Editing a nanobody against a cyanobacterial anti-sigma factor antagonist

How does a binder cover a patch of greasy side chains without stranding the polar groups among them? That is the problem posed by this site on an anti-sigma factor antagonist from Cyanophyceae. Its helices present leucine, valine, methionine and phenylalanine beside serines, a lysine and exposed backbone, which generally need hydrogen bonds from either water or a partner.

The target sequence, possibly one domain of the full protein: MPPIATNSIVKVVRPSDSLNGNKINSFLKEVSEAISTETKAVLINLQDVIFMDSSGLGAIVSAFKTVCSVGVRFAICSINDQVKMLFELTGMDQVFDIFADQDEFVSKVLLS

The starting nanobody (VHH): EVQLVESGGGLVQAGGSLRLSCVASGITLGDSINAWYRQPPGNERDWVATIFFDFTFVADSVKGRFTVSRDNAKNTLYLQMNSLEPEDTATYYCWDLAPAIWGQGTLVTVSS

Folding the sequences together gives this model.
């Protein structure tokens, strides 16, 4: 069962390409708008993100702090090898809950 | 030309405190992501803490005991280590993401 707005427990944000420039601001706005009184989790689907640098990582961390500050679960899925290396080099792989893809998140977090 | 120089290591008894410093030259720390790692004797380097912008993260093993900070006016990264345990014995390294560079390390020995 996919998440839906009326269910409202999981919100998925799927940024395109490399998360830079104007895309950072629109990404953070989308994350902020995903949070409601009924939201239990925000899932950042990075499937379309080919490359991430420090500014993109900053955007992800900003989203993490915003979501966690209101008691909502923050998770990431579908990272490529470049993003994985950036997370490992910065220690963020030990901070973020990371899933292989959206289906794994659903099965392990929503259906378990 | 680009250098990270750690200091403040030494011998301390369990329960004690130390503050490590890492002075950067040739780069500006406030523009980058900085981390502390440690390498216990005979083991691999382990992530300890990361700071960028106003965000800080610490490894679960040191949460509540270690604090990472940065003084941009002094171009210096700090690690405040409280309630030290023998398991914290390691060479501590500071690290910068861009450029990817390590300091030479400073040895911390915690005696029981």

Every structure and every verdict on binding here comes from computation, with no experiment behind it. Residues are numbered sequentially along each chain, not by an antibody scheme.

At the start, the binder's CDR2 loop lays F52, F55 and F57 along the target helix that spans L57 to K65. Binder Y37 and T50 hydrogen bond to the target backbone from E88 to T90, while binder I33, W47, W95 and L97 complete the interface. Each variant makes one edit to the binder and is compared with the parent, the best design so far.

What happens with F55Q, which puts a polar amide in CDR2?

Prediction: The variant is a poorer predicted binder, and the parent stays. F55 rests against target V61, S62 and K65, whereas glutamine keeps V61 and K65 but loses S62. The flat ring probably covers this stretch of helix better than a flexible polar chain.

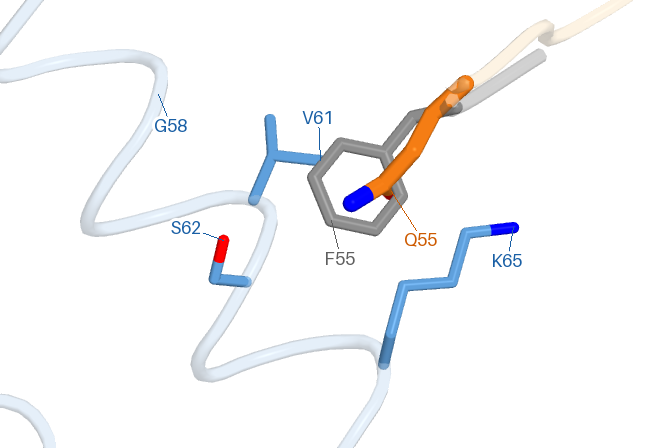
F55Q beside target G58, V61, S62 and K65, with the old side chain gray, the new one orange and target residues blue. In every panel, a dashed line is a polar contact in that particular model; the text follows the consensus of the predictions, so the two can differ.

What does W95F, a smaller aromatic in CDR3, do?

Prediction: It is expected to help, and this variant becomes the parent. Tryptophan touches target L89 and T90, and phenylalanine only L89. Meanwhile binder L97 picks up target T90, and binder I33 lets go of target S54. The smaller ring may let its neighbors settle more comfortably while still covering the leucine.

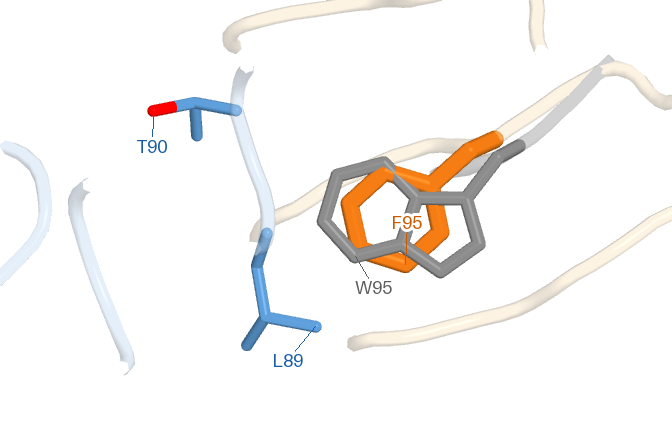
W95F with target L89 and T90.

Does D31G, which removes a charge from CDR1, matter?

Prediction: Modelled binding is about the same, so the parent keeps D31. Neither aspartate nor glycine makes lasting contact with the target, which plausibly explains the indifference.

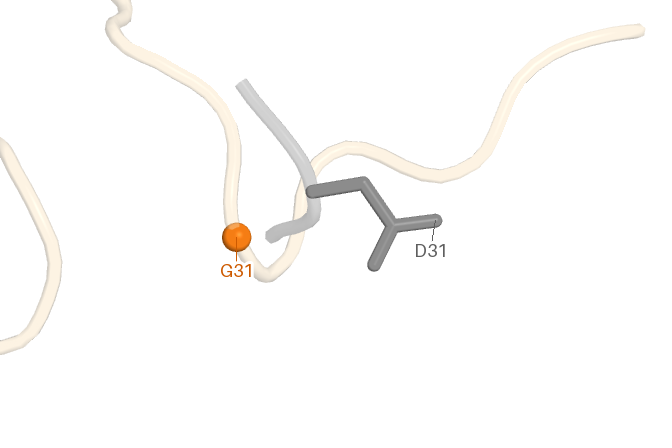
D31G, with no target residue near enough to draw.

How does F55R, a positive charge in CDR2, fare?

Prediction: It gives a far poorer predicted binder and is dropped. Arginine loses the ring's contacts with target V61 and S62 and keeps only K65, although binder Y37 gains a contact with target L89. Uncovering the valine and placing like charges together could explain why arginine costs more than glutamine.

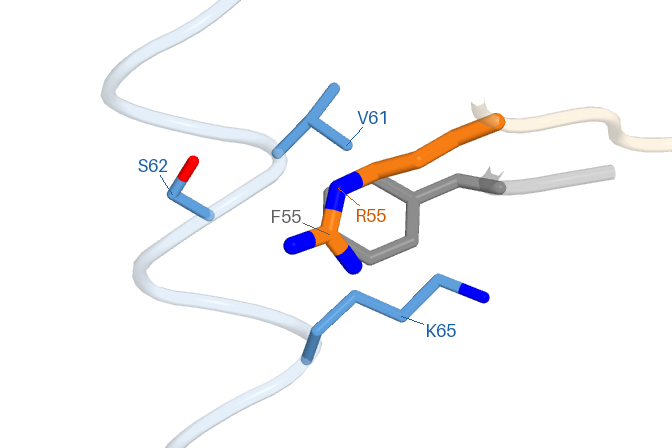
F55R with target V61, S62 and K65.

What about F95K, which trades the CDR3 ring for lysine?

Prediction: This edit is expected to hurt badly, and F95 stays. Lysine only grazes target L89, against which the ring sits. Binder T50, F52 and L97 gain contacts, but binder Y37 loses its hydrogen bond to the target's E88 backbone, binder I33 loses target L57, and binder T50 loses target M92. A charged chain seems a poor partner for leucine, and the disturbance appears to spread.

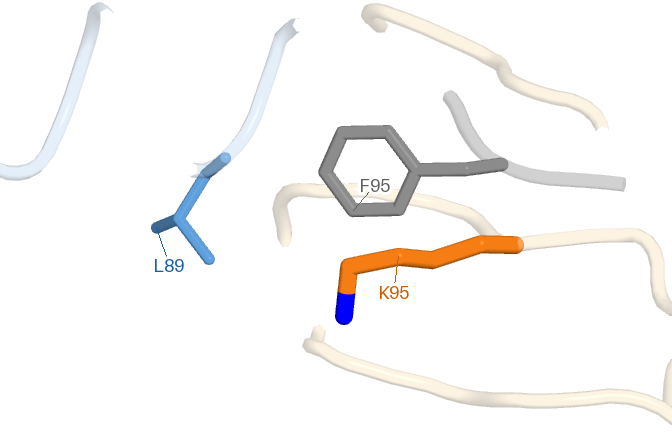
F95K with target L89.

What follows from I33T, a smaller and more polar residue in CDR1?

Prediction: Expected binding is essentially unchanged, and the edit is not kept. Isoleucine meets target L57 and T90, and threonine only T90. Binder F52 gains target L57 and M92 while losing G58, and binder L97 gains target L89, so neighbors may make up the difference.

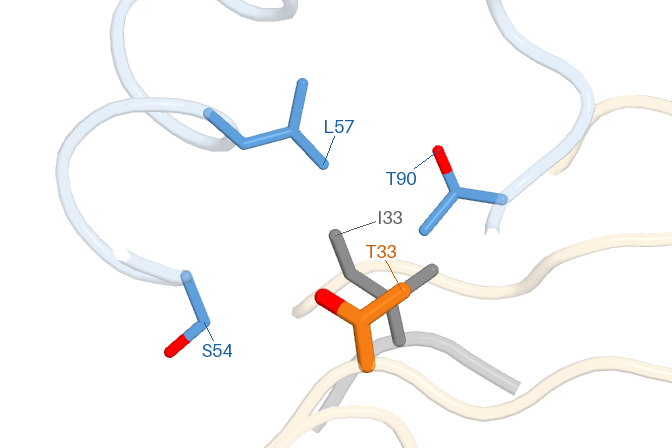
I33T with target S54, L57 and T90.

What is the effect of F57W, which enlarges a CDR2 ring?

Prediction: A much poorer predicted binder results, so the parent stands. Binder F57 nestles among target V61, F64, K65, M92 and V95. Tryptophan keeps all but K65, and binder Y37 gains a contact with target L89. That modest change hardly explains so large a loss, though the bigger ring may fit awkwardly.

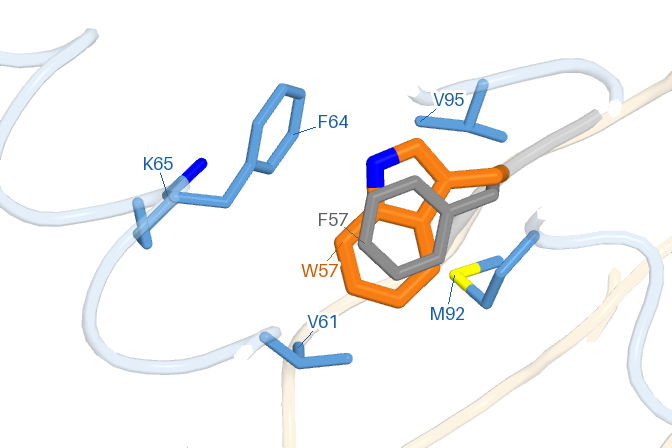
F57W with target V61, F64, K65, M92 and V95.

How does L97A, which trims a CDR3 side chain to a methyl group, compare?

Prediction: It is expected to hurt and is set aside. Leucine spans target S54, L86 and T90, while alanine merely brushes T90. New contacts from binder I33, F52 and F53 to target S54, L57 and G58, respectively, apparently cannot replace the lost hydrophobic reach.

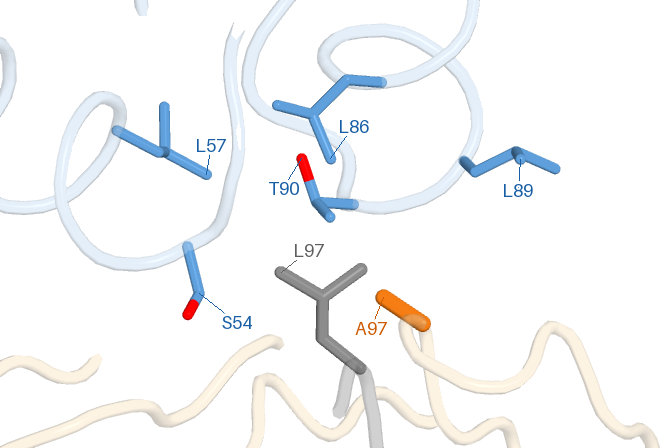
L97A with target S54, L57, L86, L89 and T90.

What comes of F57Y, which adds a hydroxyl to a CDR2 ring?

Prediction: The variant is a far poorer predicted binder, and F57 remains. Like tryptophan, tyrosine keeps target V61, F64, M92 and V95 but loses K65. The hydroxyl may be costly to bury in such oily surroundings, or it may displace the ring. The contacts alone do not settle which.

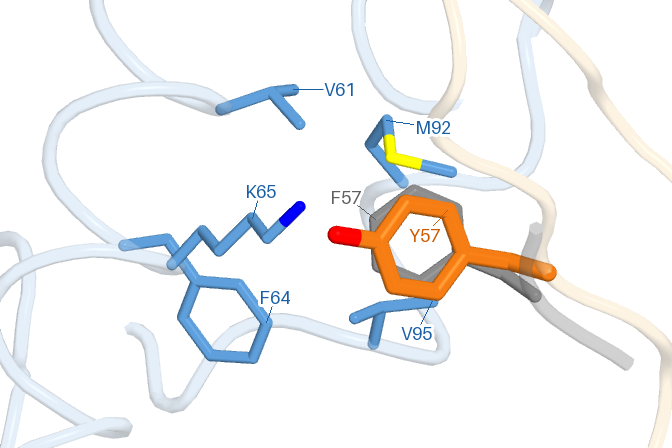
F57Y with target V61, F64, K65, M92 and V95.

What does I33P, a proline in CDR1, bring?

Prediction: It makes a better predicted binder and joins W95F in the parent. Proline keeps target T90 and gives up target L57. Binder F52 gains that leucine and loses target V61, while binder L97 exchanges target S54 for L89. Threonine causes similar shifts without benefit, so the gain may come from proline restricting the loop's shape.

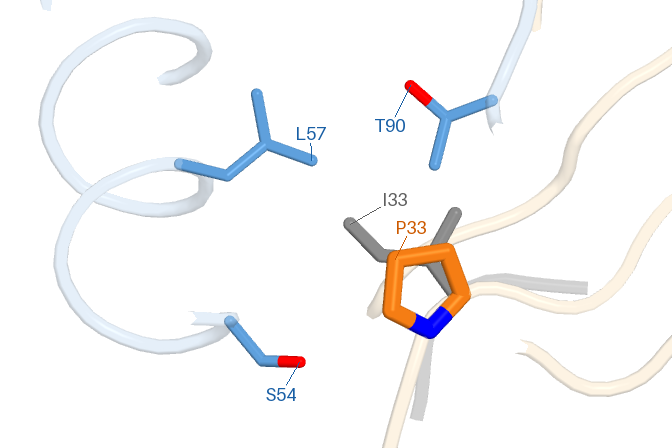
I33P with target S54, L57 and T90.

Does S32Q, a longer polar side chain in CDR1, make a difference?

Prediction: The edit is about neutral for predicted binding, and S32 stays. Serine scarcely reaches target S54, whereas glutamine hydrogen bonds to it. Such a bond may do little more than replace the ones both groups would make with water.

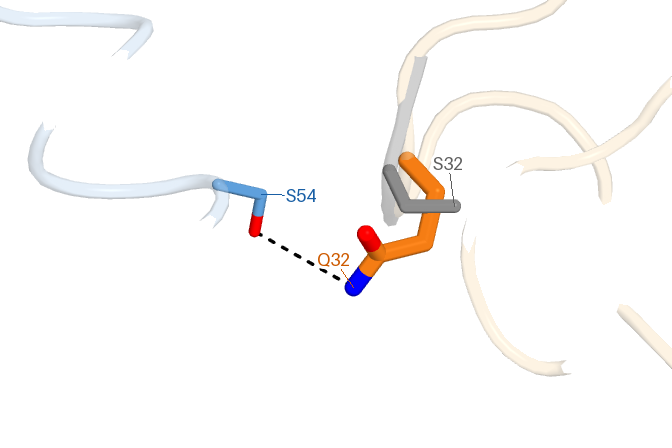
S32Q with target S54.

What happens when T50L puts a larger, nonpolar residue in CDR2?

Prediction: This is a poorer predicted binder, so T50 is retained. Threonine hydrogen bonds to the backbone of target T90 and touches target M92. Leucine touches both residues but loses the bond, probably leaving a backbone group covered without a good polar partner.

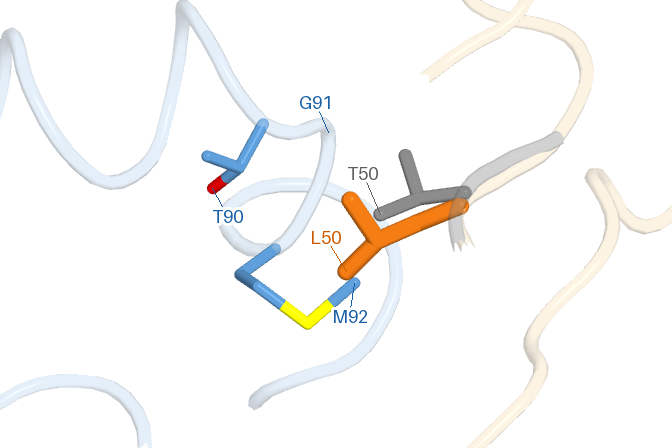
T50L with target T90, G91 and M92.

How does L97N, an amide in CDR3, turn out?

Prediction: It is expected to hurt, and the parent is unchanged. Leucine now lies against target L86, L89 and T90, while asparagine keeps only T90. Although roughly similar in shape, the polar side chain seems ill suited to the target's leucines.

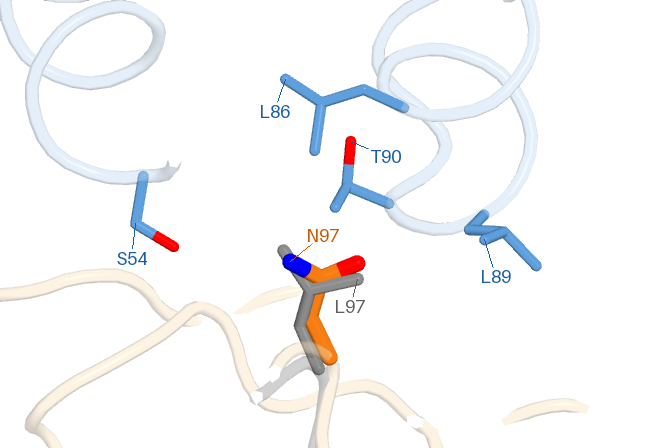
L97N with target S54, L86, L89 and T90.

And L97F, an aromatic ring at the same position?

Prediction: The result is a much poorer predicted binder, which is discarded. Phenylalanine retains target L86, L89 and T90 and adds S54, so lost contacts cannot be the explanation. The larger, stiffer ring may crowd the site, a reminder that touching more does not guarantee a better fit.

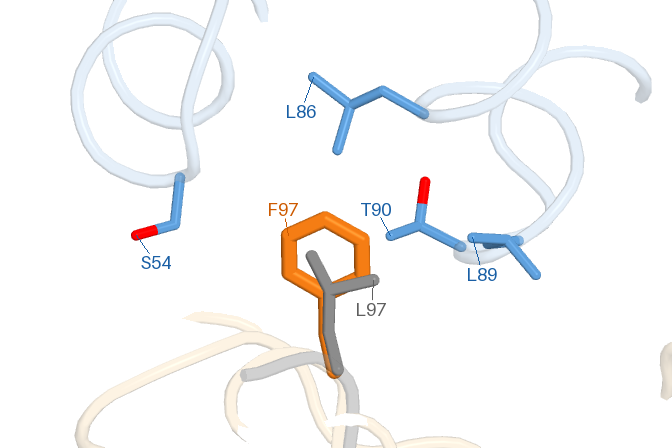
L97F with target S54, L86, L89 and T90.

What does F95V, a short branched residue in CDR3, do?

Prediction: It is expected to hurt greatly and is not carried forward. Valine hardly reaches target L89, which phenylalanine contacts steadily. Being hydrophobic is apparently not enough without the length to cross the gap.

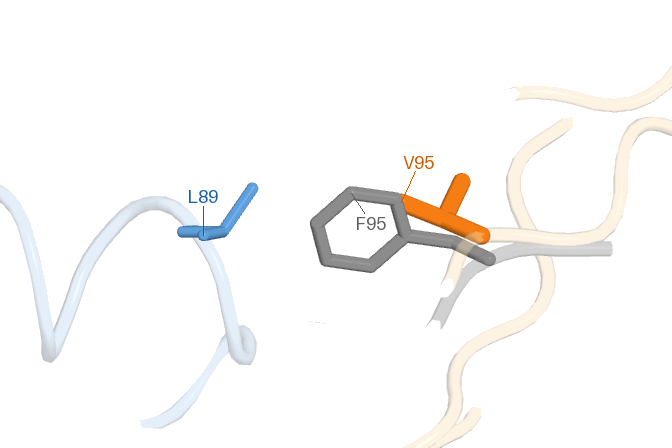
F95V with target L89.

What about F95P, a proline at that position?

Prediction: This too is a far poorer predicted binder, leaving F95 in place. Proline loses target L89 and finds no other stable contact, and binder L97 loses target L86. Besides removing the ring, proline may distort the backbone that positions this neighbor.

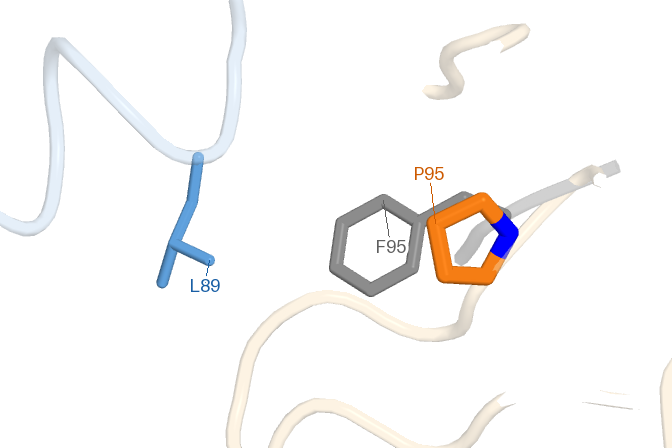
F95P with target L89.

How does L97D, a negative charge in CDR3, fare?

Prediction: The edit is expected to hurt severely, and L97 stays. Aspartate keeps target T90 and forms a hydrogen bond to target S54, but abandons L86 and L89. The bond probably cannot repay the cost of a charge beside those leucines, consistent with the milder loss for neutral asparagine.

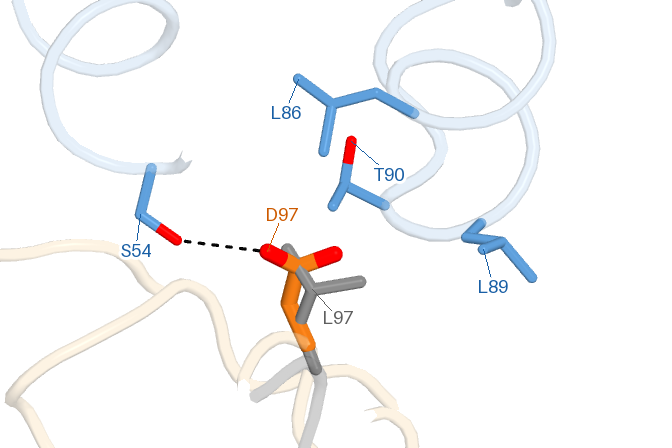
L97D with target S54, L86, L89 and T90.

What follows from F57S, which swaps a CDR2 ring for a small polar group?

Prediction: It yields a far poorer predicted binder, and the parent stands. Phenylalanine contacts target V61, F64, K65, M92 and V95, but the serine variant cannot be placed reliably on the target, so its contacts are unknown. This suggests that the ring helps anchor the whole interface.

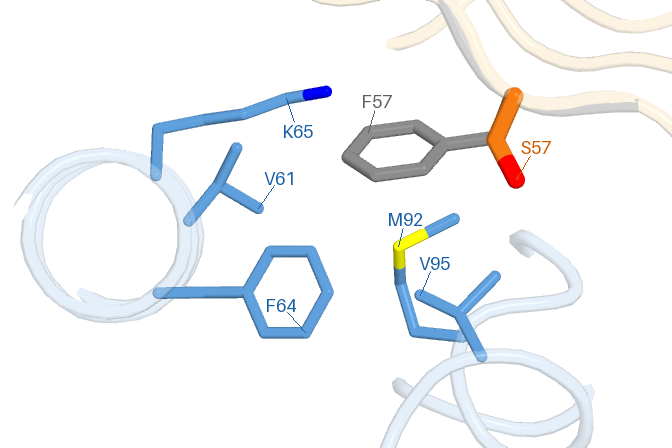
F57S laid onto the parent's pose, with target V61, F64, K65, M92 and V95.

What is the effect of F52V, which swaps another CDR2 ring for a small branched group?

Prediction: It is expected to help, and the variant becomes the parent. Phenylalanine lies against target S54, L57 and G58, whereas valine meets target V61. Binder F53 now reaches target G58, binder T50 adds packing against target T90, and binder L97 regains target S54. Removing bulk may let the surrounding residues sit closer.

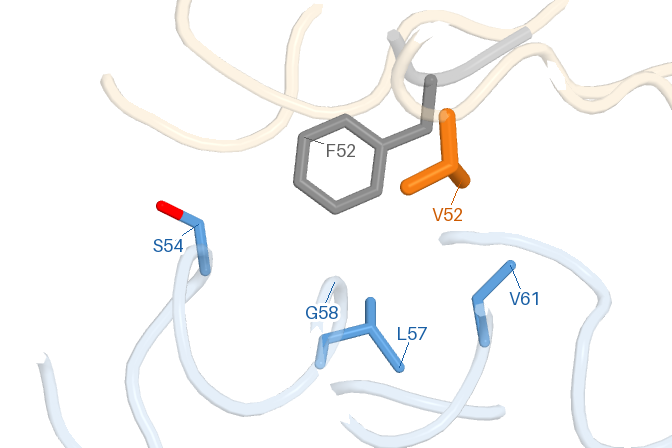
F52V with target S54, L57, G58 and V61.

The best design overall carries W95F, I33P and F52V. It is a far better predicted binder than the starting nanobody, and its interface is modelled with confidence.

Its sequence: EVQLVESGGGLVQAGGSLRLSCVASGITLGDSPNAWYRQPPGNERDWVATIVFDFTFVADSVKGRFTVSRDNAKNTLYLQMNSLEPEDTATYYCFDLAPAIWGQGTLVTVSS

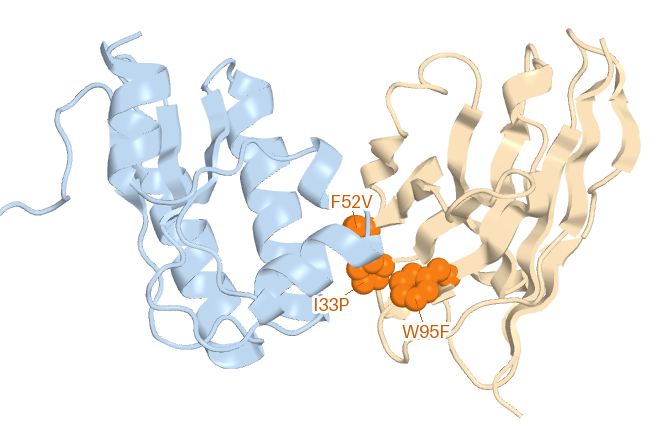
The final complex, with the target pale blue, the binder pale orange and side chains that differ from the start as orange spheres.

What, then, does this target want from a binder?

The predictions favor hydrophobic side chains of closely matched size. Binder F57 sits among target V61, F64, K65, M92 and V95, where tryptophan, tyrosine and serine are all expected to hurt greatly. Binder F55 covers target V61, S62 and K65 and is preferred to glutamine or arginine. In CDR3, the favored pair is phenylalanine at 95, against target L89, and leucine at 97, across target S54, L86, L89 and T90. Compact residues do best at binder positions 33 and 52, with proline beside target T90 and valine beside target V61.

The predictions also favor keeping polar partners for the target's backbone. In the final model, binder Y37 bonds to it at E88 and L89, and binder T50 and W47 at T90, with W47 also covering target G91, Q94 and V95. Of these, only T50 is tested by an edit. The edits at binder positions 31 and 32 make little difference.

The changes to avoid, on these predictions, are polar or charged residues at binder positions 55, 57, 95 and 97, extra bulk at 57 or 97, short side chains at 57, 95 or 97, and giving up the hydrogen bond at 50 for a greasier contact.